# Reading a nanobody interface with a HicA toxin

The target is a bacterial addiction module toxin of the HicA family: MAPRTFDRDLRDLLQAAGCRMIRQGKGSHEIWTSPAGGTSFAVPVGIASRHTANAILKQAGLKKAF

The starting binder is a nanobody of 118 residues: QVQLQESGGGLVQAGGSLRLSCAASGSISSIYVSGWYRQAPGKEREFVAAILSDDTTNYADSVKGRFTISRDNAKNTVYLQMNSLKPEDTAVYYCAVYLTGPYRRQYWGQGTQVTVSS

Computed backbone of the complex, before any changes:
């Protein structure tokens, strides 16, 4: 059965590229940082759109994957 | 689907160098990122280095300036050059790739032991 969200795929890709989750935010958000240690960014739960997943990759400094 | 074969591990004295290789076969055109991870006994697996399809590279802070990730596209092989090795670099080193498209997920090699003696 195909995944209903991009949640697992996005997080696996972020980790593969060297991003790390640095803390659990309030609610359903996680806070991640890029490998360069520059900007942190939020990763929500329940990512239904490939466009949302690709937008988060852009915030991480990564090109589209979805 | 992709298959990964690591090589190049071994025993080396502190201050020495090793080069790890990771040869990839299968759906290699779908590889988005290739990387190296390591796991020391009793510790969690940790990120070491990654190289993206556009040749952008990322490194863990603990290895910056000592390790270099590179790729030879003709051989479908990713390398990790490890210089100025320290005993704390002792670990099993794993090659991993993330594929996009229909085989989307992360794939792992079997690992190669690196032991750095003081």
């Amino acid at each position: 059965m195909a995944p209903r969200t991009f949640d697992r795929d996005l997080r696996d890709l972020l980790q593969a590229a060297g991003c790390r989750m640095i803390r659990q935010g309030k609610g359903s958000h996680e806070i991640w940082t890029s490998p360069a240690g520059g900007t942190s960014f939020a990763v929500p739960v329940g990512i239904a759109s490939r466009h949302t997943a690709n937008a988060i990759l852009k915030q991480a400094g990564l090109k589209k994957a979805f | 689907q992709v298959q990964l074969q690591e090589s190049g591990g071994g025993l080396v004295q502190a201050g020495g160098s090793l080069r790890l290789s990771c040869a990839a076969s299968g759906s290699i055109s779908s590889i988005y990122v290739s990387g190296w991870y390591r796991q020391a006994p009793g510790k969690e697996r940790e990120f070491v280095a990654a190289i993206l399809s556009d040749d952008t590279t990322n490194y863990a802070d603990s290895v910056k300036g000592r390790f270099t990730i590179s790729r030879d596209n003709a051989k479908n092989t990713v390398y990790l050059q490890m210089n100025s090795l320290k005993p704390e670099d002792t670990a099993v080193y794993y090659c991993a790739v993330y594929l996009t498209g229909p085989y989307r997920r992360q794939y792992w090699g079997q690992g190669t032991q690196v032991t750095v003696s003081s």

Residues are numbered sequentially along each chain, without antibody numbering. The starting site combines the target's helical D9, D12, L13, Q15, A16 and A17 with loop residues G18, P35, L62, K63, A65 and F66. All three binder CDRs and framework residues Y37 and F47 meet this surface.

Every structure and outcome here is a computed prediction, with no measurement behind it. Each step alters the binder and is compared with the baseline, the best design so far.

## 1. Y98F

Q: What does removing a hydroxyl from CDR3 do?

A: Y98F ranks higher and becomes the baseline. Tyrosine hydrogen-bonds to the target's D9 backbone and lies against D12 and L13. Phenylalanine gives up that bond and rests on L13 and A16, a nonpolar patch that probably suits a plain ring. Binder Q106 gains a hydrogen bond to target D12, while binder Y37 trades its bond to Q15 for packing against A16.

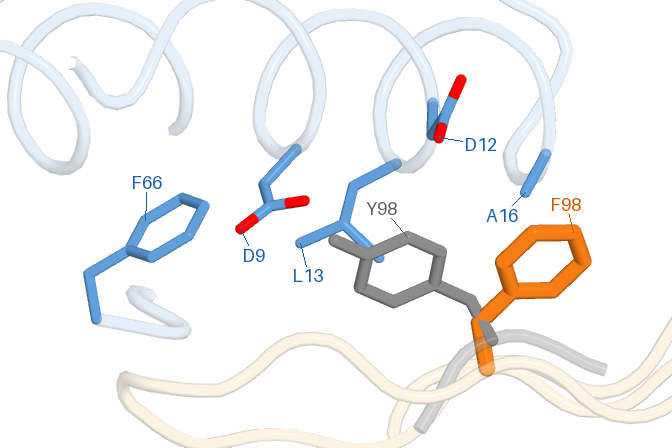
Y98F beside target D9, D12, L13, A16 and F66, with the old side chain gray, the new orange and the target blue. Dashes in these pictures mark polar contacts in a single prediction; a bond that most other predictions lack is treated as absent in the text.

## 2. I28T

Q: Does a polar residue early in CDR1 matter?

A: I28T leaves the ranking about level and is set aside. Neither side chain holds a lasting contact with the target.

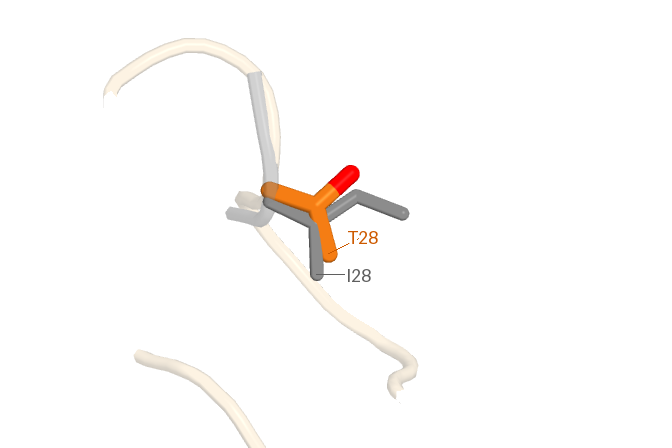
I28T, with no target residue near enough to draw.

## 3. V33I

Q: What about one more carbon in CDR1?

A: V33I is favored by the calculation and carried forward. Both residues touch target A16 and A17, whose small side chains may leave room that isoleucine fills better. Binder F47 now reaches A16, although binder A50 leaves A17.

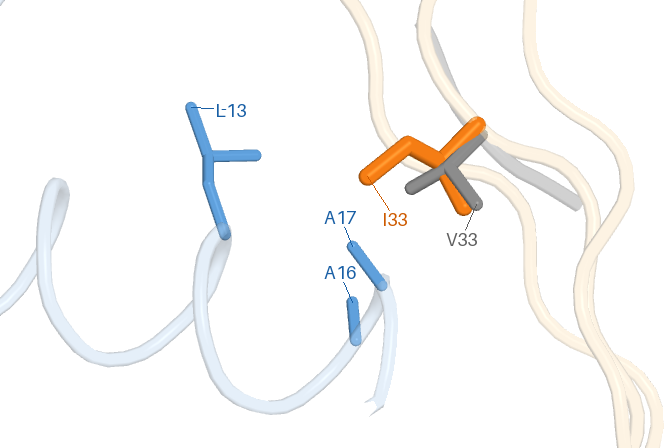
V33I with target L13, A16 and A17.

## 4. L52I+T100P

Q: How do paired substitutions in CDR2 and CDR3 fare?

A: The predicted effect of L52I+T100P is positive, and both join the baseline. Position 52 stays against target L62, and position 100 against A65. The gains lie along CDR3: G101 forms a backbone-to-backbone hydrogen bond with target A65, P102 meets target P3, and the Y103 backbone bonds to target D9. Proline may steady the loop, but neither substitution is tested alone.

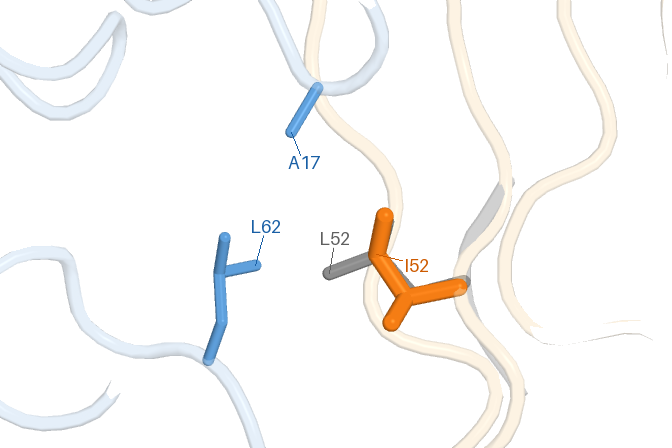
L52I with target A17 and L62.

## 5. N58L

Q: Can leucine stand in for a CDR2 asparagine?

A: N58L ranks about the same and is not kept. Asparagine bonds to the target's A17 backbone and touches P35; leucine lies against A17, P35 and A36. Binder S53 gains a hydrogen bond to target K63, while the G101 bond to target A65 disappears. Gains and losses seem to cancel.

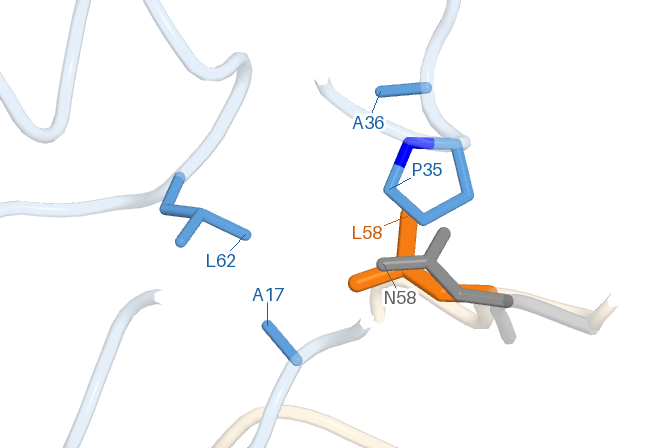
N58L with target A17, P35, A36 and L62.

## 6. Y59M

Q: What happens when the neighboring tyrosine becomes methionine?

A: Y59M is neutral in the calculation, so the baseline stands. Either residue only grazes target P35.

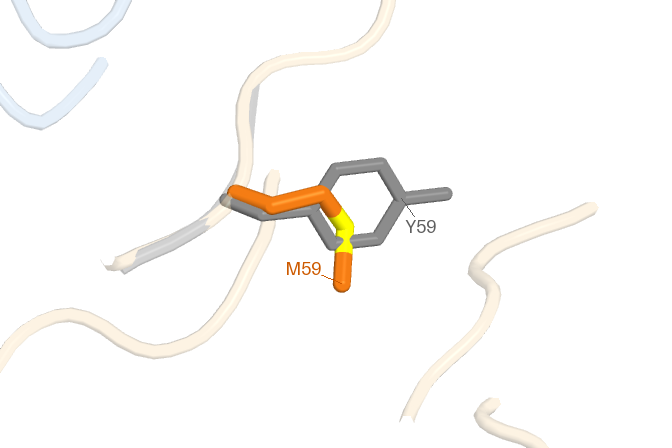
Y59M, with no target residue in drawing range.

## 7. G101H

Q: What follows from giving the CDR3 glycine a side chain?

A: G101H ranks lower and is dropped. Histidine keeps the backbone bond to target A65 and adds contact with F66. However, binder P102 leaves target P3, and binder Y103 loses its bonds to M1 and D9. The added bulk probably displaces the loop.

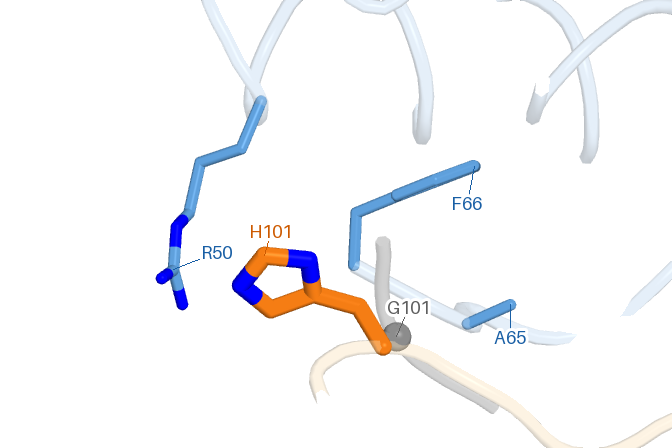
G101H with target R50, A65 and F66.

## 8. Y32Q+F98M

Q: Can flexible side chains replace aromatic rings in CDR1 and CDR3?

A: Y32Q+F98M is strongly disfavored and discarded. In the baseline, Y32 covers target L13, K63 and A65 and bonds to the K63 backbone, while F98 covers L13 and A16. The variant has no reliably predicted placement, so its contacts cannot be read. Removing both rings from L13 may undo the core, but their separate shares are unknown.

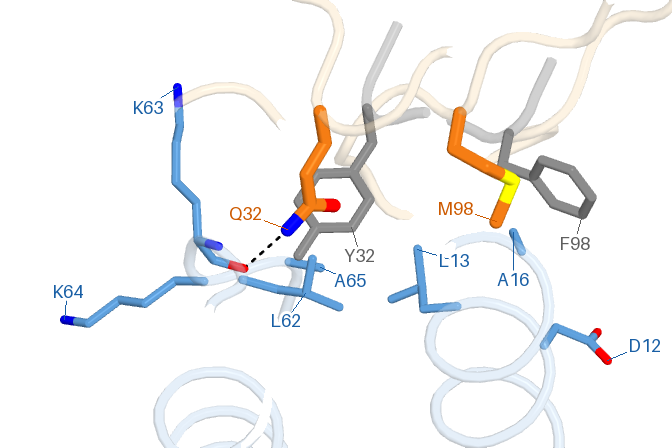
Y32Q+F98M with target D12, L13, A16 and L62 through A65.

## 9. D54E+P100L

Q: How does a longer CDR2 acid combine with a CDR3 leucine?

A: The predicted effect of D54E+P100L is negative, and neither is retained. Glutamate loses aspartate's contact with target K63, although binder D55 forms a salt bridge there. Leucine still touches target A65, but binder P102 and Y103 lose their links to P3, M1 and D9. This fits a shaping role for proline without isolating it.

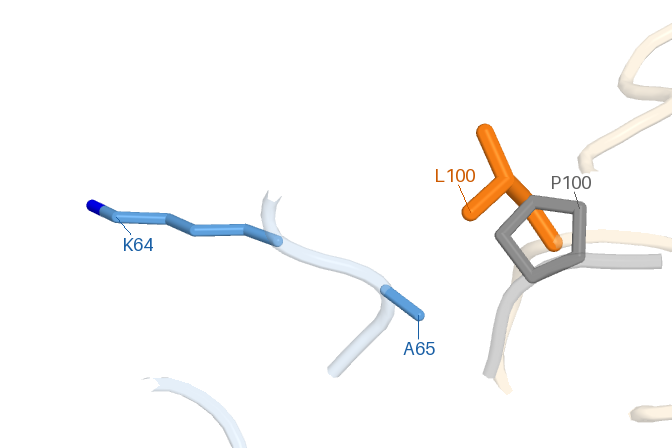
P100L with target K64 and A65.

## 10. I52F

Q: What does a ring do at CDR2 position 52?

A: I52F makes no clear difference to the ranking, and isoleucine stays. Phenylalanine keeps target L62 and adds A17, while binder D54 gains a salt bridge to K63. The position appears to tolerate several hydrophobic shapes.

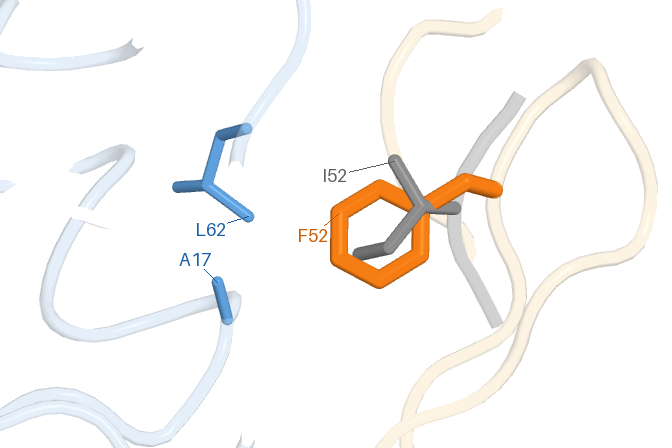
I52F with target A17 and L62.

## 11. P102R

Q: What about a positive charge in the middle of CDR3?

A: P102R ranks level with the baseline and is not adopted. Proline simply rests on target P3. Arginine bonds to the P3 and T5 backbones, touches F6, D9 and F66, and forms a salt bridge with D9; binder Y103 loses its bond to M1. The cost of immobilizing a long, charged side chain may offset the added contacts.

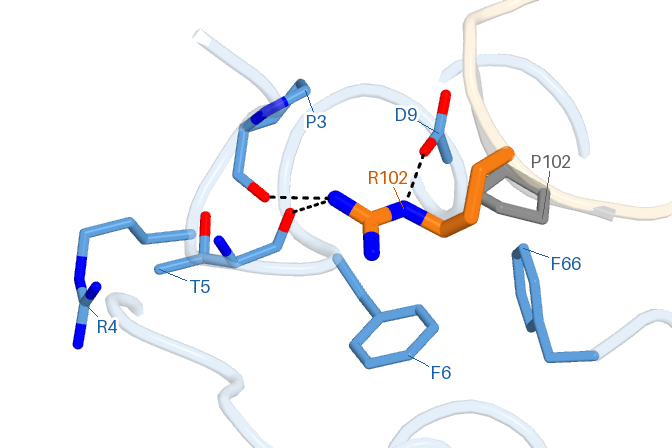
P102R with target P3 through F6, D9 and F66.

## 12. F98G

Q: What if position 98 has no side chain?

A: The calculation disfavors F98G, so phenylalanine remains. Glycine loses the packing against target L13 and A16, and binder R104 loses contacts with R8 and D9. New contacts from CDR2 to target K63 apparently cannot make up for the uncovered patch.

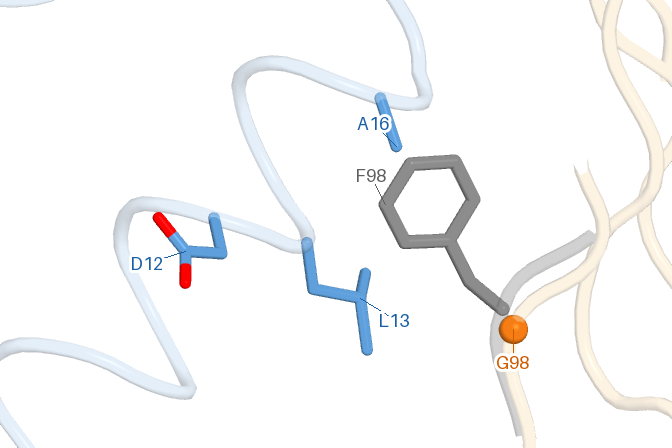
F98G with target D12, L13 and A16.

## 13. Y59F

Q: Does the hydroxyl at position 59 matter?

A: Y59F has essentially no predicted effect and is left out. Like tyrosine and methionine, phenylalanine merely brushes target P35.

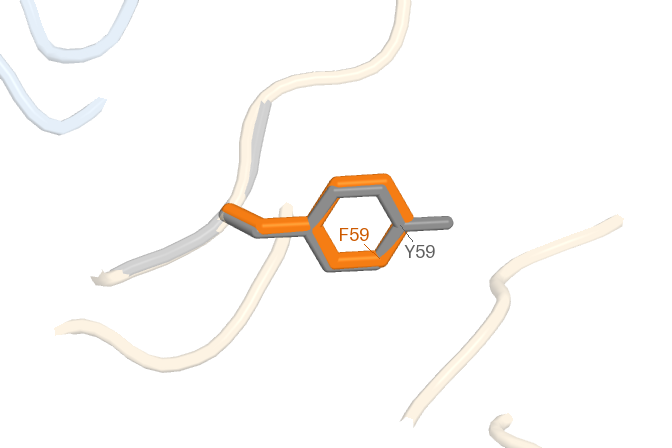
Y59F, with no target residue close enough to show.

## 14. Q106R

Q: How does arginine fare near the end of CDR3?

A: Q106R is neither favored nor disfavored, and glutamine stays. A hydrogen bond to target D12 becomes a salt bridge with some packing. Either polar partner seems adequate, perhaps because water competes for the charges.

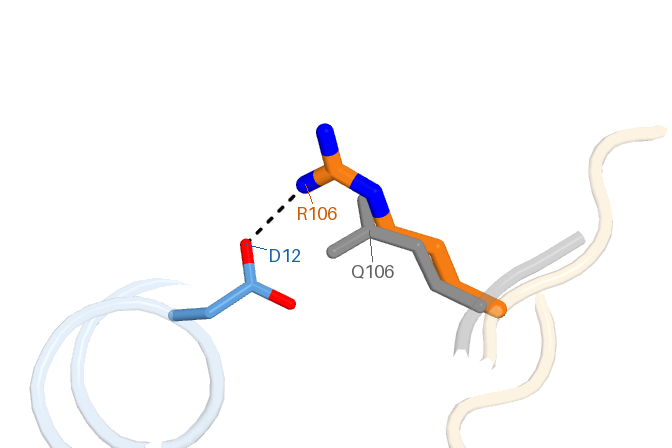
Q106R with target D12.

## 15. P102D

Q: And a negative charge at position 102?

A: P102D ranks lower and is rejected. Aspartate exchanges the contact with target P3 for a backbone hydrogen bond to R4 and a salt bridge with R50. Binder Y103 loses its bonds to both M1 and D9, whereas arginine at 102 preserves the latter. An acid near target D9 may push the loop out of position.

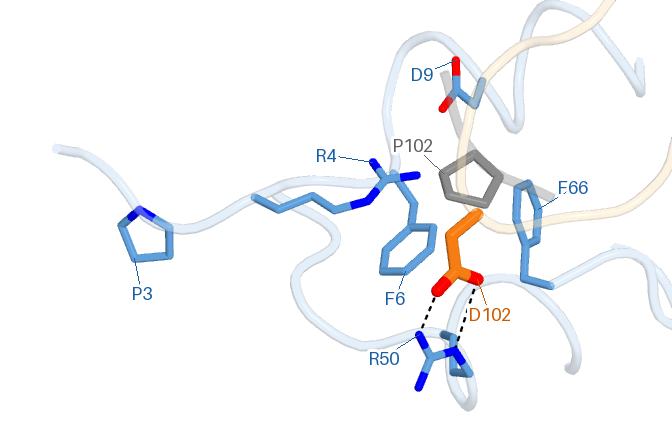
P102D with target P3, R4, F6, D9, R50 and F66.

## 16. G101L

Q: How does an aliphatic side chain behave at position 101?

A: G101L has a negative predicted effect, so glycine is retained. Leucine keeps the bond to target A65 and reaches F6 and F66, and binder R104 gains a salt bridge to D9. Yet binder F98 leaves L13, P102 leaves P3, and Y103 releases M1. As with histidine, bulk here seems to disturb the neighbors.

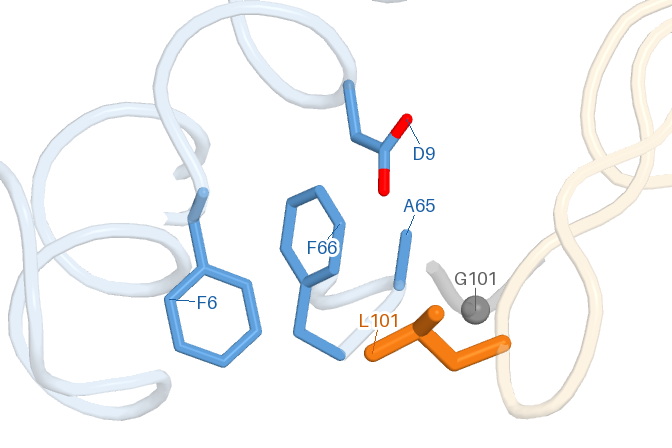
G101L with target F6, D9, A65 and F66.

## 17. Y103I

Q: What does isoleucine do in place of this CDR3 tyrosine?

A: Y103I is disfavored and goes no further. Tyrosine bonds to the target's M1 backbone, lies against P3, and bonds to D9 through its own backbone. Isoleucine only skims D9, and binder P102 also leaves P3. The long ring probably helps hold the target's N-terminus against the loop.

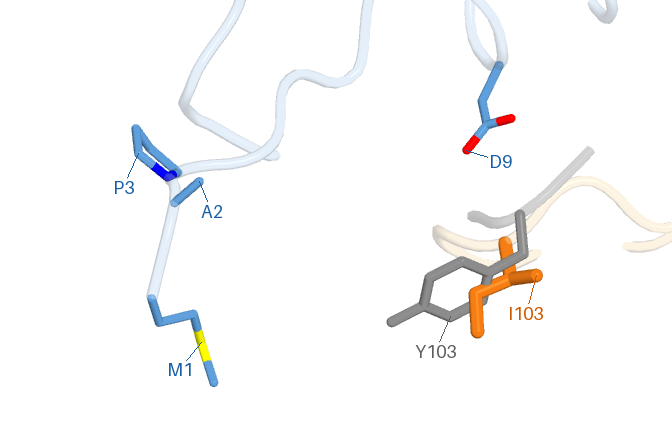
Y103I with target M1, A2, P3 and D9.

## 18. I33L+R104S

Q: What comes of a CDR1 leucine together with a CDR3 serine?

A: I33L+R104S ranks about even, leaving the baseline unchanged. Leucine keeps target A16 and A17 but misses L13. Serine gives up arginine's salt bridge to target D12 and its backbone bond to D9, but also removes a positive charge beside target R8. That relief, with new CDR2 contacts to K63, may balance the losses; the two substitutions cannot be separated.

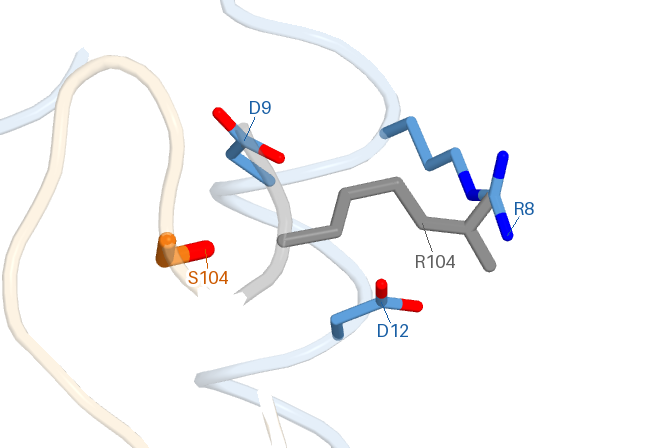
R104S with target R8, D9 and D12.

## What this target wants

The best design carries V33I+L52I+Y98F+T100P and ranks far higher than the start, with a confidently predicted interface: QVQLQESGGGLVQAGGSLRLSCAASGSISSIYISGWYRQAPGKEREFVAAIISDDTTNYADSVKGRFTISRDNAKNTVYLQMNSLKPEDTAVYYCAVFLPGPYRRQYWGQGTQVTVSS

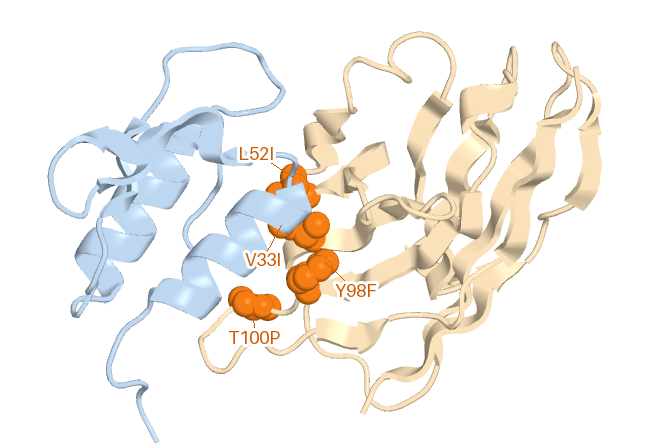
The final complex, with the target pale blue, the binder pale orange and the changed side chains as orange spheres.

The predictions favor hydrophobic cover over the target's L13, A16 and A17, supplied by binder F98 and I33, with Y32, Y37 and F47 around them. Target L62 accepts either an aliphatic or an aromatic partner at binder position 52.

In CDR3, they favor P100, supported only in paired substitutions, then glycine at 101, proline or arginine at 102, and tyrosine at 103. This stretch links the target's A65, D9 and N-terminus. Glutamine and arginine serve about equally at 106, facing target D12, and positions 28, 58 and 59 are indifferent to the substitutions tried.

The calculations argue against bulk at 101, an acid at 102, and losing the rings at 98 or 103, most strongly when 32 and 98 are replaced together. Extra salt bridges bring no clear predicted gain, and new contacts tend to be a poor trade when they dislodge the CDR3 loop.